# Design review: a nanobody against a DUF6036 domain-containing protein

The nanobody covered a surface formed by the target's N-terminal helix, a second helix with its following loop, and neighbouring strands, where acidic side chains lay beside aromatic and aliphatic ones. The target was a DUF6036 domain-containing protein from the Bacteroidota/Chlorobiota group.

Target sequence: MSEADQFEEIIVALTQYNVEFMVAGGYAVNFHGFNRTTGDIDLWVKPIESNKQKVFDAIRSLNFSADSISQILILNFEKPFAFKLGNEPVDIDIFNFITGVKYADAEKNMIRFAYSETLTVNYIHLTDLVVNKMLTGRPKDKLDVIELQNIMRFKKL

Starting nanobody: EVQLVESGGGLVQPGGSLRLSCAASGYTISTYSMGWYRQAPGKGREFVAAISRRGTTEYADSVKGRFTISRDNSKNTVYLQMNSLRAEDTAVYYCAAGGNNLRISLYWGQGTQVTVSS

Predicted starting complex, target first:
Amino acid sequence: MSEADQFEEIIVALTQYNVEFMVAGGYAVNFHGFNRTTGDIDLWVKPIESNKQKVFDAIRSLNFSADSISQILILNFEKPFAFKLGNEPVDIDIFNFITGVKYADAEKNMIRFAYSETLTVNYIHLTDLVVNKMLTGRPKDKLDVIELQNIMRFKKL
Amino acid sequence: EVQLVESGGGLVQPGGSLRLSCAASGYTISTYSMGWYRQAPGKGREFVAAISRRGTTEYADSVKGRFTISRDNSKNTVYLQMNSLRAEDTAVYYCAAGGNNLRISLYWGQGTQVTVSS
């Protein structure tokens, strides 16, 4: 299964179960116009308890082990968490908190992209993505910041 | 770095034809479904055509019967043959790479302009 297959599969599942989330990280970098090979699939879920059962149901639909799924149900979705699913070809990171940006603020800015009449996917806004990467500060984040800032200047953002 | 570079756009009269190409580098297109989207001035980006890794095609209703998507994995290239062009086909055309069904695109090209005008 390609990384694009894996990405499509998890996004469609989360959407079908009405999970409130947005795409962040490297896949959002690609969306905003800096195509590069990505690491993990980064999915930022809204930190509300009503998301918990929906996330569990979506992941269950993708044949993950019962033990991995059961741990989701004991999390407090209103407190910070992060966990990983799968490892082929890349890991799926699910988290409800990122450095430098609150979900409620990012949600107001997020890009709702309609792939079809029935499939709309939310992406972290370019400016929030830059803030997160600047504050995280890893070498690859610094490179992403440079390229994303060039894109922002070109688009007059 | 992964790049999709579109070419073959231009100005054409109604009823004319153009062939768009999308050359990929930094990855092998045989592992992706490939597709074309377009964006007309003042409108959102819309789906045009897709081709699966196995060669199965899908088209938007507005272009069915007039446009043909194809791929040549040996040249790492995707094509869009556009026939019987109409003014409403005027747009920037984007090449995209996505998953099995191309319901979600992972990589995007920079776009090529197609203008249908007398």

All structures, and every gain or loss described here, were computational estimates rather than measurements. Numbering runs sequentially along each chain and follows no antibody scheme.

At the start, the binder's CDR3 made most of the contacts. Outside it, binder Tyr32 in CDR1 rested on target Ala4, binder Arg53 in CDR2 formed a salt bridge with target Asp5, and framework residues Arg45 and Trp108 met target Phe113. Each trial modified the parent sequence, meaning the best design up to that point.

## Trial 1: p.Ser105Ile

The p.Ser105Ile variant underperformed the starting nanobody in silico and was dropped. Binder Ser105, in CDR3, had made a backbone hydrogen bond to target Tyr115, and the variant could not be placed reliably. Isoleucine can make the same backbone bond, so that contact did not explain the loss.

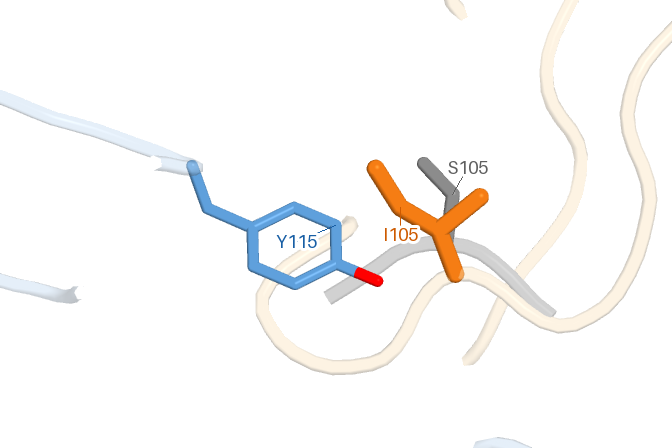
The p.Ser105Ile variant is laid onto the parent pose near target Tyr115, with the old side chain gray, the new one orange and the target blue. Here and below, any dashes link polar atoms that lie close in one sampled model; some don't hold up in repeat predictions, and the text doesn't count them.

## Trial 2: p.Tyr32Phe + p.Tyr107Ser

Together, p.Tyr32Phe + p.Tyr107Ser greatly underperformed in silico and were discarded. Binder Tyr32, against target Ala4, lost only its hydroxyl. Binder Tyr107 in CDR3, which had hydrogen-bonded to target Glu3 and leaned on Asn30, lost its whole ring. No dependable pose emerged, and neither mutation could be blamed separately.

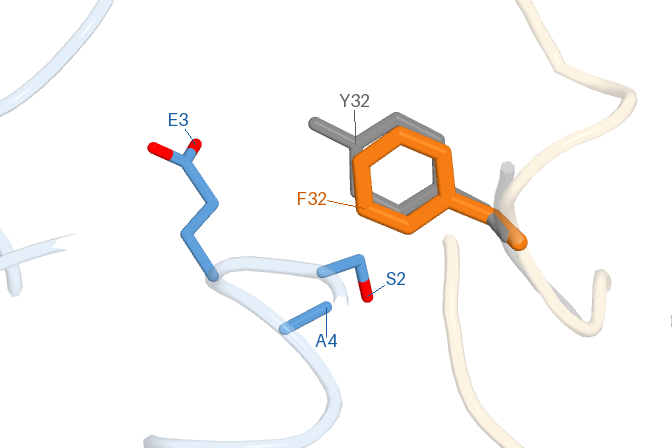
The p.Tyr32Phe mutation is overlaid on the parent pose beside target Ser2, Glu3 and Ala4.

## Trial 3: p.Ile104Gly

With p.Ile104Gly, the design underperformed by a wide computed margin, leaving the parent sequence in place. Binder Ile104 in CDR3 had nestled among target Phe7, Glu8, Ile11, Tyr115 and Leu119, between helix and strands. Glycine presumably left this largely hydrophobic site empty, and the binder's position became uncertain.

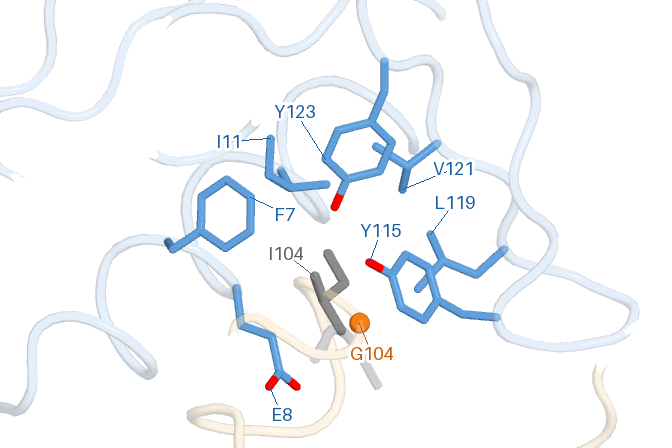
Target Phe7, Glu8, Ile11, Tyr115 and Leu119 are drawn with p.Ile104Gly, superimposed on the parent pose.

## Trial 4: p.Ser105Ile + p.Leu106Val

The pair p.Ser105Ile + p.Leu106Val outperformed the start in silico and became the parent sequence. Binder Ile105 lay against target Tyr115, where serine had made a backbone bond. Binder Val106 kept leucine's contacts with target Ala4, Phe7 and Tyr27, gave up Glu3, and gained a backbone hydrogen bond to Asn30.

Because p.Ser105Ile alone had underperformed, valine made the difference in this background. Its shorter side chain may have let the loop settle more comfortably against the helices.

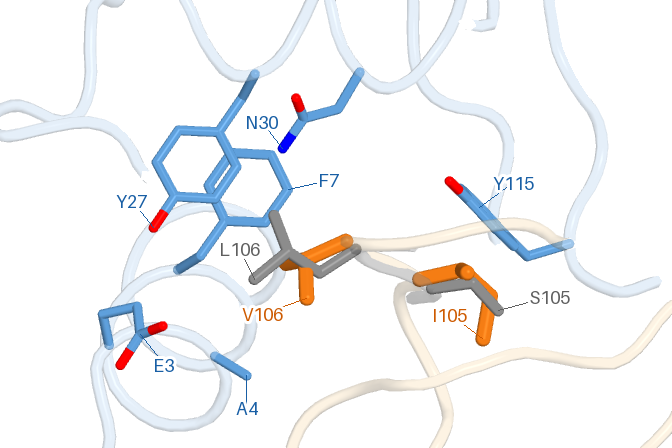
The p.Ser105Ile + p.Leu106Val mutations appear with target Glu3, Ala4, Phe7, Tyr27, Asn30 and Tyr115.

## Trial 5: p.Gly99Ile

In silico, p.Gly99Ile underperformed the new parent sequence and was not kept. Binder Gly99 in CDR3 had only grazed target Ala4, Asp5 and Glu8. The variant adopted a different pose, with its isoleucine against target Ala82 and Asp93, suggesting that the original arrangement had little room for a branched side chain.

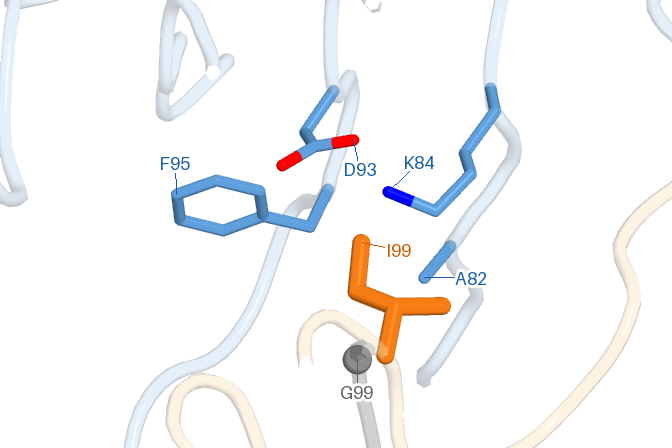
The p.Gly99Ile mutation is shown near target Ala82, Lys84, Asp93 and Phe95, with the old binder laid onto the new pose.

## Trial 6: p.Gly99Asp + p.Val106Leu

Combining p.Gly99Asp + p.Val106Leu gave a design that underperformed heavily in silico and was set aside. No convincing pose was found. Aspartate would have brought negative charge close to target Asp5 and Glu8, while leucine restored bulk where binder Val106 had met target Ala4, Phe7 and Tyr27. Either could have contributed.

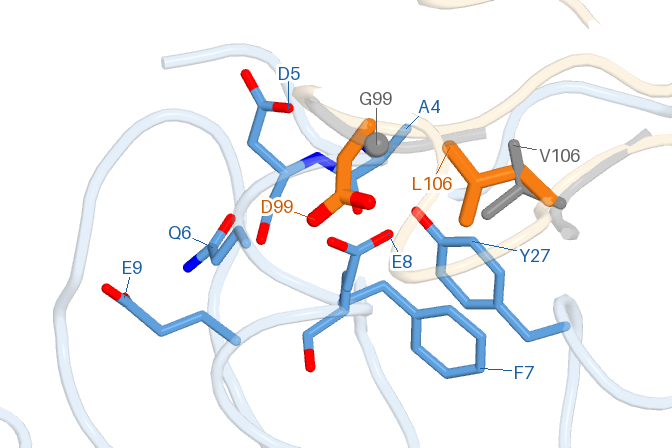
The p.Gly99Asp + p.Val106Leu variant is placed on the parent pose beside target Ala4, Asp5, Phe7, Glu8 and Tyr27.

## Trial 7: p.Tyr32His + p.Ile104Arg

The p.Tyr32His + p.Ile104Arg variant greatly underperformed in silico, so the parent sequence stood. In the parent, binder Tyr32 hydrogen-bonded to target Glu3 and lay against Glu3 and Ala4. Histidine shortened that reach, and arginine introduced charge at the hydrophobic site around target Phe7 and Ile11. The pose was unresolved, as was each mutation's share of the loss.

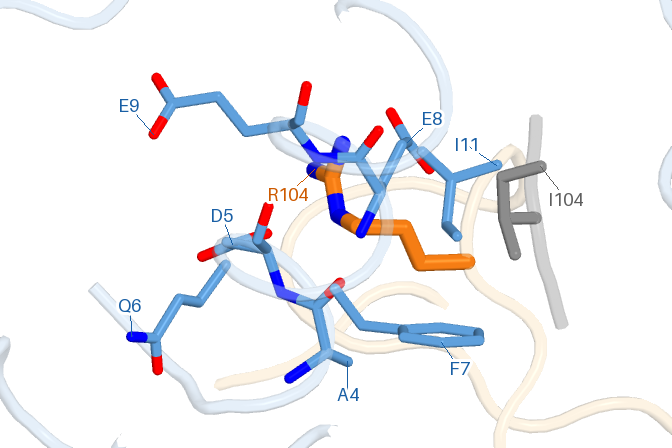
The p.Ile104Arg mutation is overlaid on the parent pose near target Ala4, Phe7, Glu8 and Ile11.

## Trial 8: p.Gly99Ile + p.Tyr107Gln

A design carrying p.Gly99Ile + p.Tyr107Gln underperformed sharply in silico and was rejected. Binder Tyr107 had rested on target Asn30 and Asn35, and the variant had no trustworthy pose. The loss exceeded that from p.Gly99Ile alone, suggesting that removing the aromatic ring added to the cost of crowding the first helix.

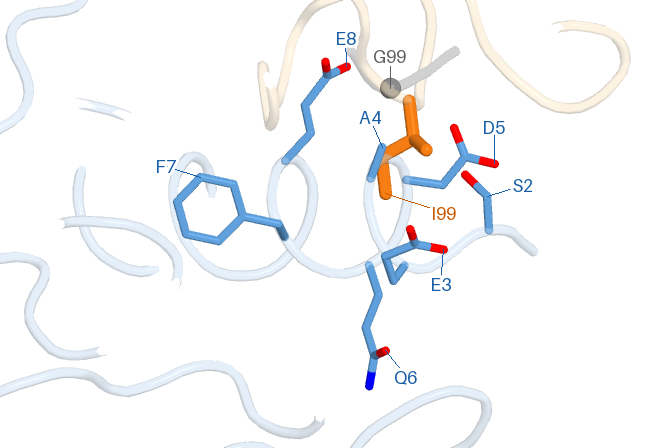
Target residues Ser2 through Glu8 accompany p.Gly99Ile, laid onto the parent pose.

## Trial 9: p.Ile105Ser

The reversion p.Ile105Ser underperformed by a large margin in silico, and isoleucine stayed. Serine removed the nonpolar side chain that had lain against target Tyr115, and the binder's placement became doubtful. With trials 1 and 4, this suggested that binder Ile105 and Val106 worked as a pair, perhaps because both are beta-branched and favor an extended backbone.

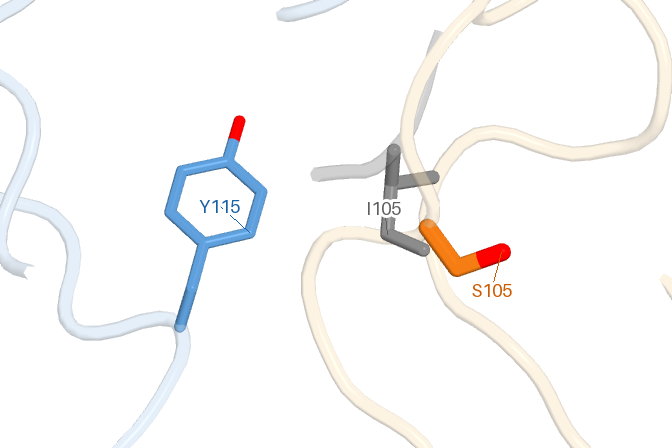
The p.Ile105Ser mutation is shown beside target Tyr115.

## Trial 10: p.Thr31Val + p.Arg103Phe

Introducing p.Thr31Val + p.Arg103Phe produced a design that outperformed the parent sequence in silico and replaced it. In CDR1, binder Val31 settled against target Ser2, which threonine had merely brushed. In CDR3, binder Phe103 made a backbone hydrogen bond to target Glu8, replacing arginine's packing against Glu8 and Val12.

Elsewhere, binder Arg45 gained contact with target Phe31, binder Leu102 with target Glu8, and binder Ile105 added a backbone bond to target Tyr115. The benefit may have come from a broader adjustment of the interface, and neither mutation could be credited alone.

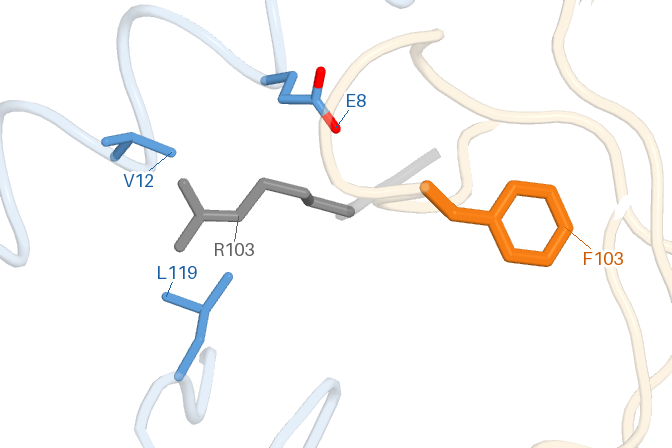
The p.Arg103Phe mutation appears with target Glu8, Val12 and Leu119.

## Trial 11: p.Val31Leu + p.Leu102Lys

The mutations p.Val31Leu + p.Leu102Lys strongly underperformed in silico and were not retained. Binder Val31 had touched target Ser2, while binder Leu102 in CDR3 had met target Glu8 through packing and a backbone bond. Lysine might have been expected to pair with that glutamate, but no reliable complex was predicted. Lost nonpolar packing or extra bulk in CDR1 could have been responsible.

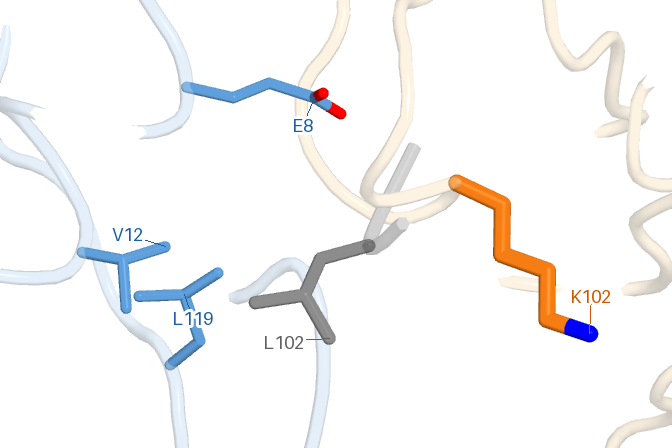
Target Glu8, Val12 and Leu119 are drawn with p.Leu102Lys.

## Trial 12: p.Val106Leu

On its own, p.Val106Leu greatly underperformed in silico, so valine remained. Binder Leu106 still met target Ala4, Phe7 and Tyr27 and also reached Glu3, while binder Arg45 came near the likewise positive target Lys155. The longer side chain may have shifted the binder unfavorably, despite touching more of the target.

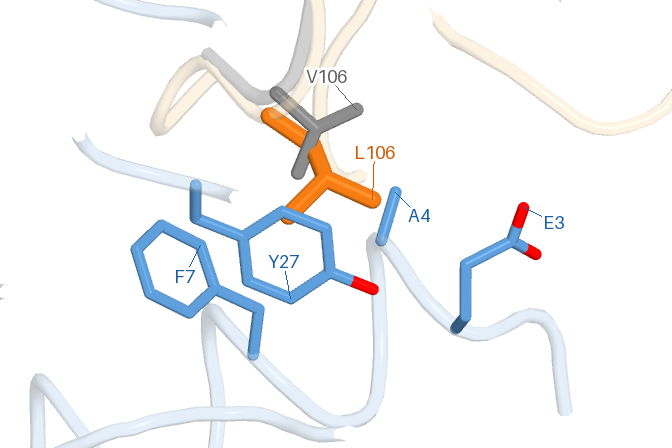
The p.Val106Leu mutation is shown among target Glu3, Ala4, Phe7 and Tyr27.

## Trial 13: p.Leu102Phe

With p.Leu102Phe, the nanobody outperformed the parent sequence in silico, and the mutation was carried forward. Binder Phe102 preserved the backbone bond and packing with target Glu8 and extended to Val12, plausibly covering more of the helix's nonpolar surface. Framework Gln110 also gained a hydrogen bond to the backbone of target Gly33.

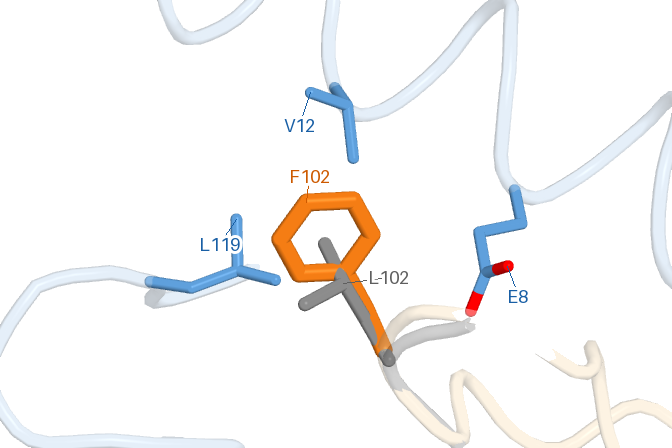
The p.Leu102Phe mutation appears beside target Glu8, Val12 and Leu119.

## Trial 14: p.Tyr32Lys + p.Ile104Gln

In silico, p.Tyr32Lys + p.Ile104Gln underperformed severely and were dropped. Lysine removed the binder ring that had lain on target Glu3 and Ala4, and glutamine put a polar amide where isoleucine had met target Phe7, Ile11 and Leu119. The variant could not be positioned reliably, and the two effects remained inseparable.

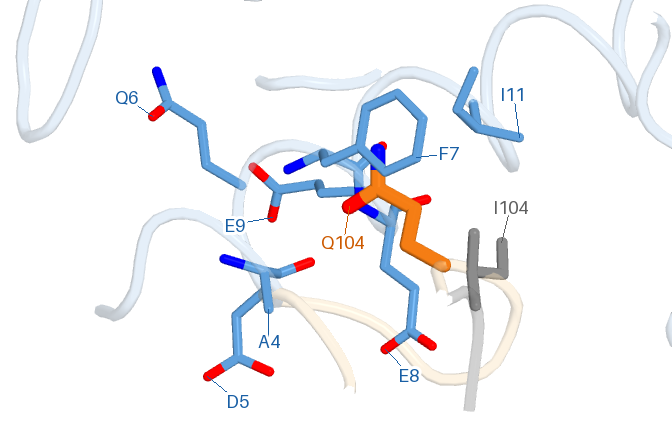
The p.Ile104Gln mutation is superimposed on the parent pose near target Ala4, Phe7, Glu8 and Ile11.

## Trial 15: p.Tyr32Pro + p.Phe103Tyr

The p.Tyr32Pro + p.Phe103Tyr design underperformed by a wide margin in silico and went no further. Its pose was uncertain. Proline removed the binder tyrosine's hydrogen bond to target Glu3 and may have distorted CDR1. Binder Phe103 had bonded to target Glu8 through the backbone, which tyrosine could also do, although a cost from its added hydroxyl could not be excluded.

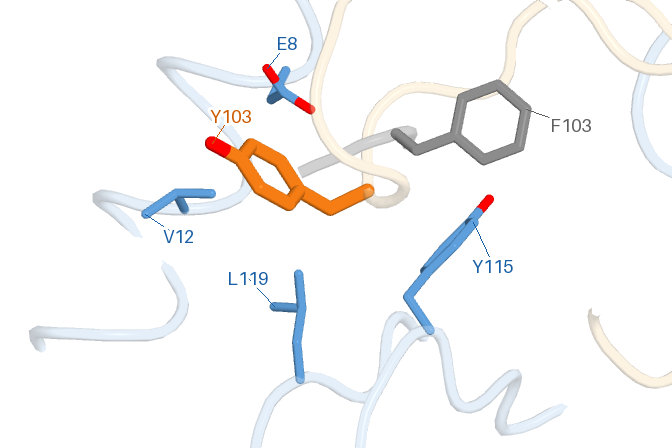
Target Glu8, Val12, Tyr115 and Leu119 accompany p.Phe103Tyr, overlaid on the parent pose.

## Trial 16: p.Ile104Gly

Repeated in this later background, p.Ile104Gly again greatly underperformed in silico and was discarded. Binder Ile104 had kept its original packing and added a backbone bond to target Glu8. Without its side chain no dependable pose appeared, suggesting that the neighbouring gains could not compensate for an empty hydrophobic site.

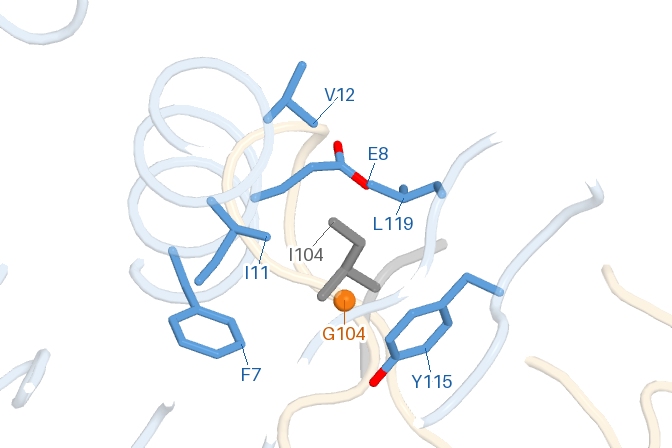
The p.Ile104Gly variant is laid onto the parent pose among target Phe7, Glu8, Ile11, Val12, Tyr115 and Leu119.

## The resulting design: p.Thr31Val + p.Leu102Phe + p.Arg103Phe + p.Ser105Ile + p.Leu106Val

The best design came from trial 13 and far outperformed the starting nanobody in silico.

Final sequence: EVQLVESGGGLVQPGGSLRLSCAASGYTISVYSMGWYRQAPGKGREFVAAISRRGTTEYADSVKGRFTISRDNSKNTVYLQMNSLRAEDTAVYYCAAGGNNFFIIVYWGQGTQVTVSS

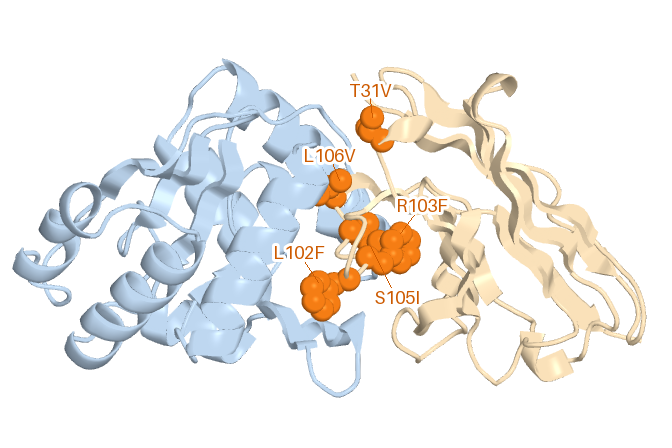
The whole final complex is shown with the target pale blue, the binder pale orange and the side chains that differ from the start as orange spheres.

## What this target wants from a binder

The predictions favored a hydrophobic CDR3 stretch supported by backbone hydrogen bonds to target Asp5, Glu8, Asn30 and Tyr115. Binder Ile104 filled the site between helix and strands, and the beta-branched pair Ile105 and Val106 covered target Tyr115, Phe7 and Tyr27. An aromatic ring at binder position 102 reached target Val12. Binder Val31 and Phe103 were introduced only together.

Around this core, the favored design kept binder Tyr32 and Tyr107 hydrogen-bonded to target Glu3, although neither was mutated alone. Binder Arg53 paired with target Asp5, and framework Tyr37, Arg45 and Trp108 covered target Phe113, all untested by mutation.

The predictions disfavored glycine at binder position 104, leucine at 106 beside Ile105, serine at 105 beside Val106, and bulk at 99. Polar or charged replacements at 104 and aspartate at 99 also looked best avoided, though that evidence came only from double mutations.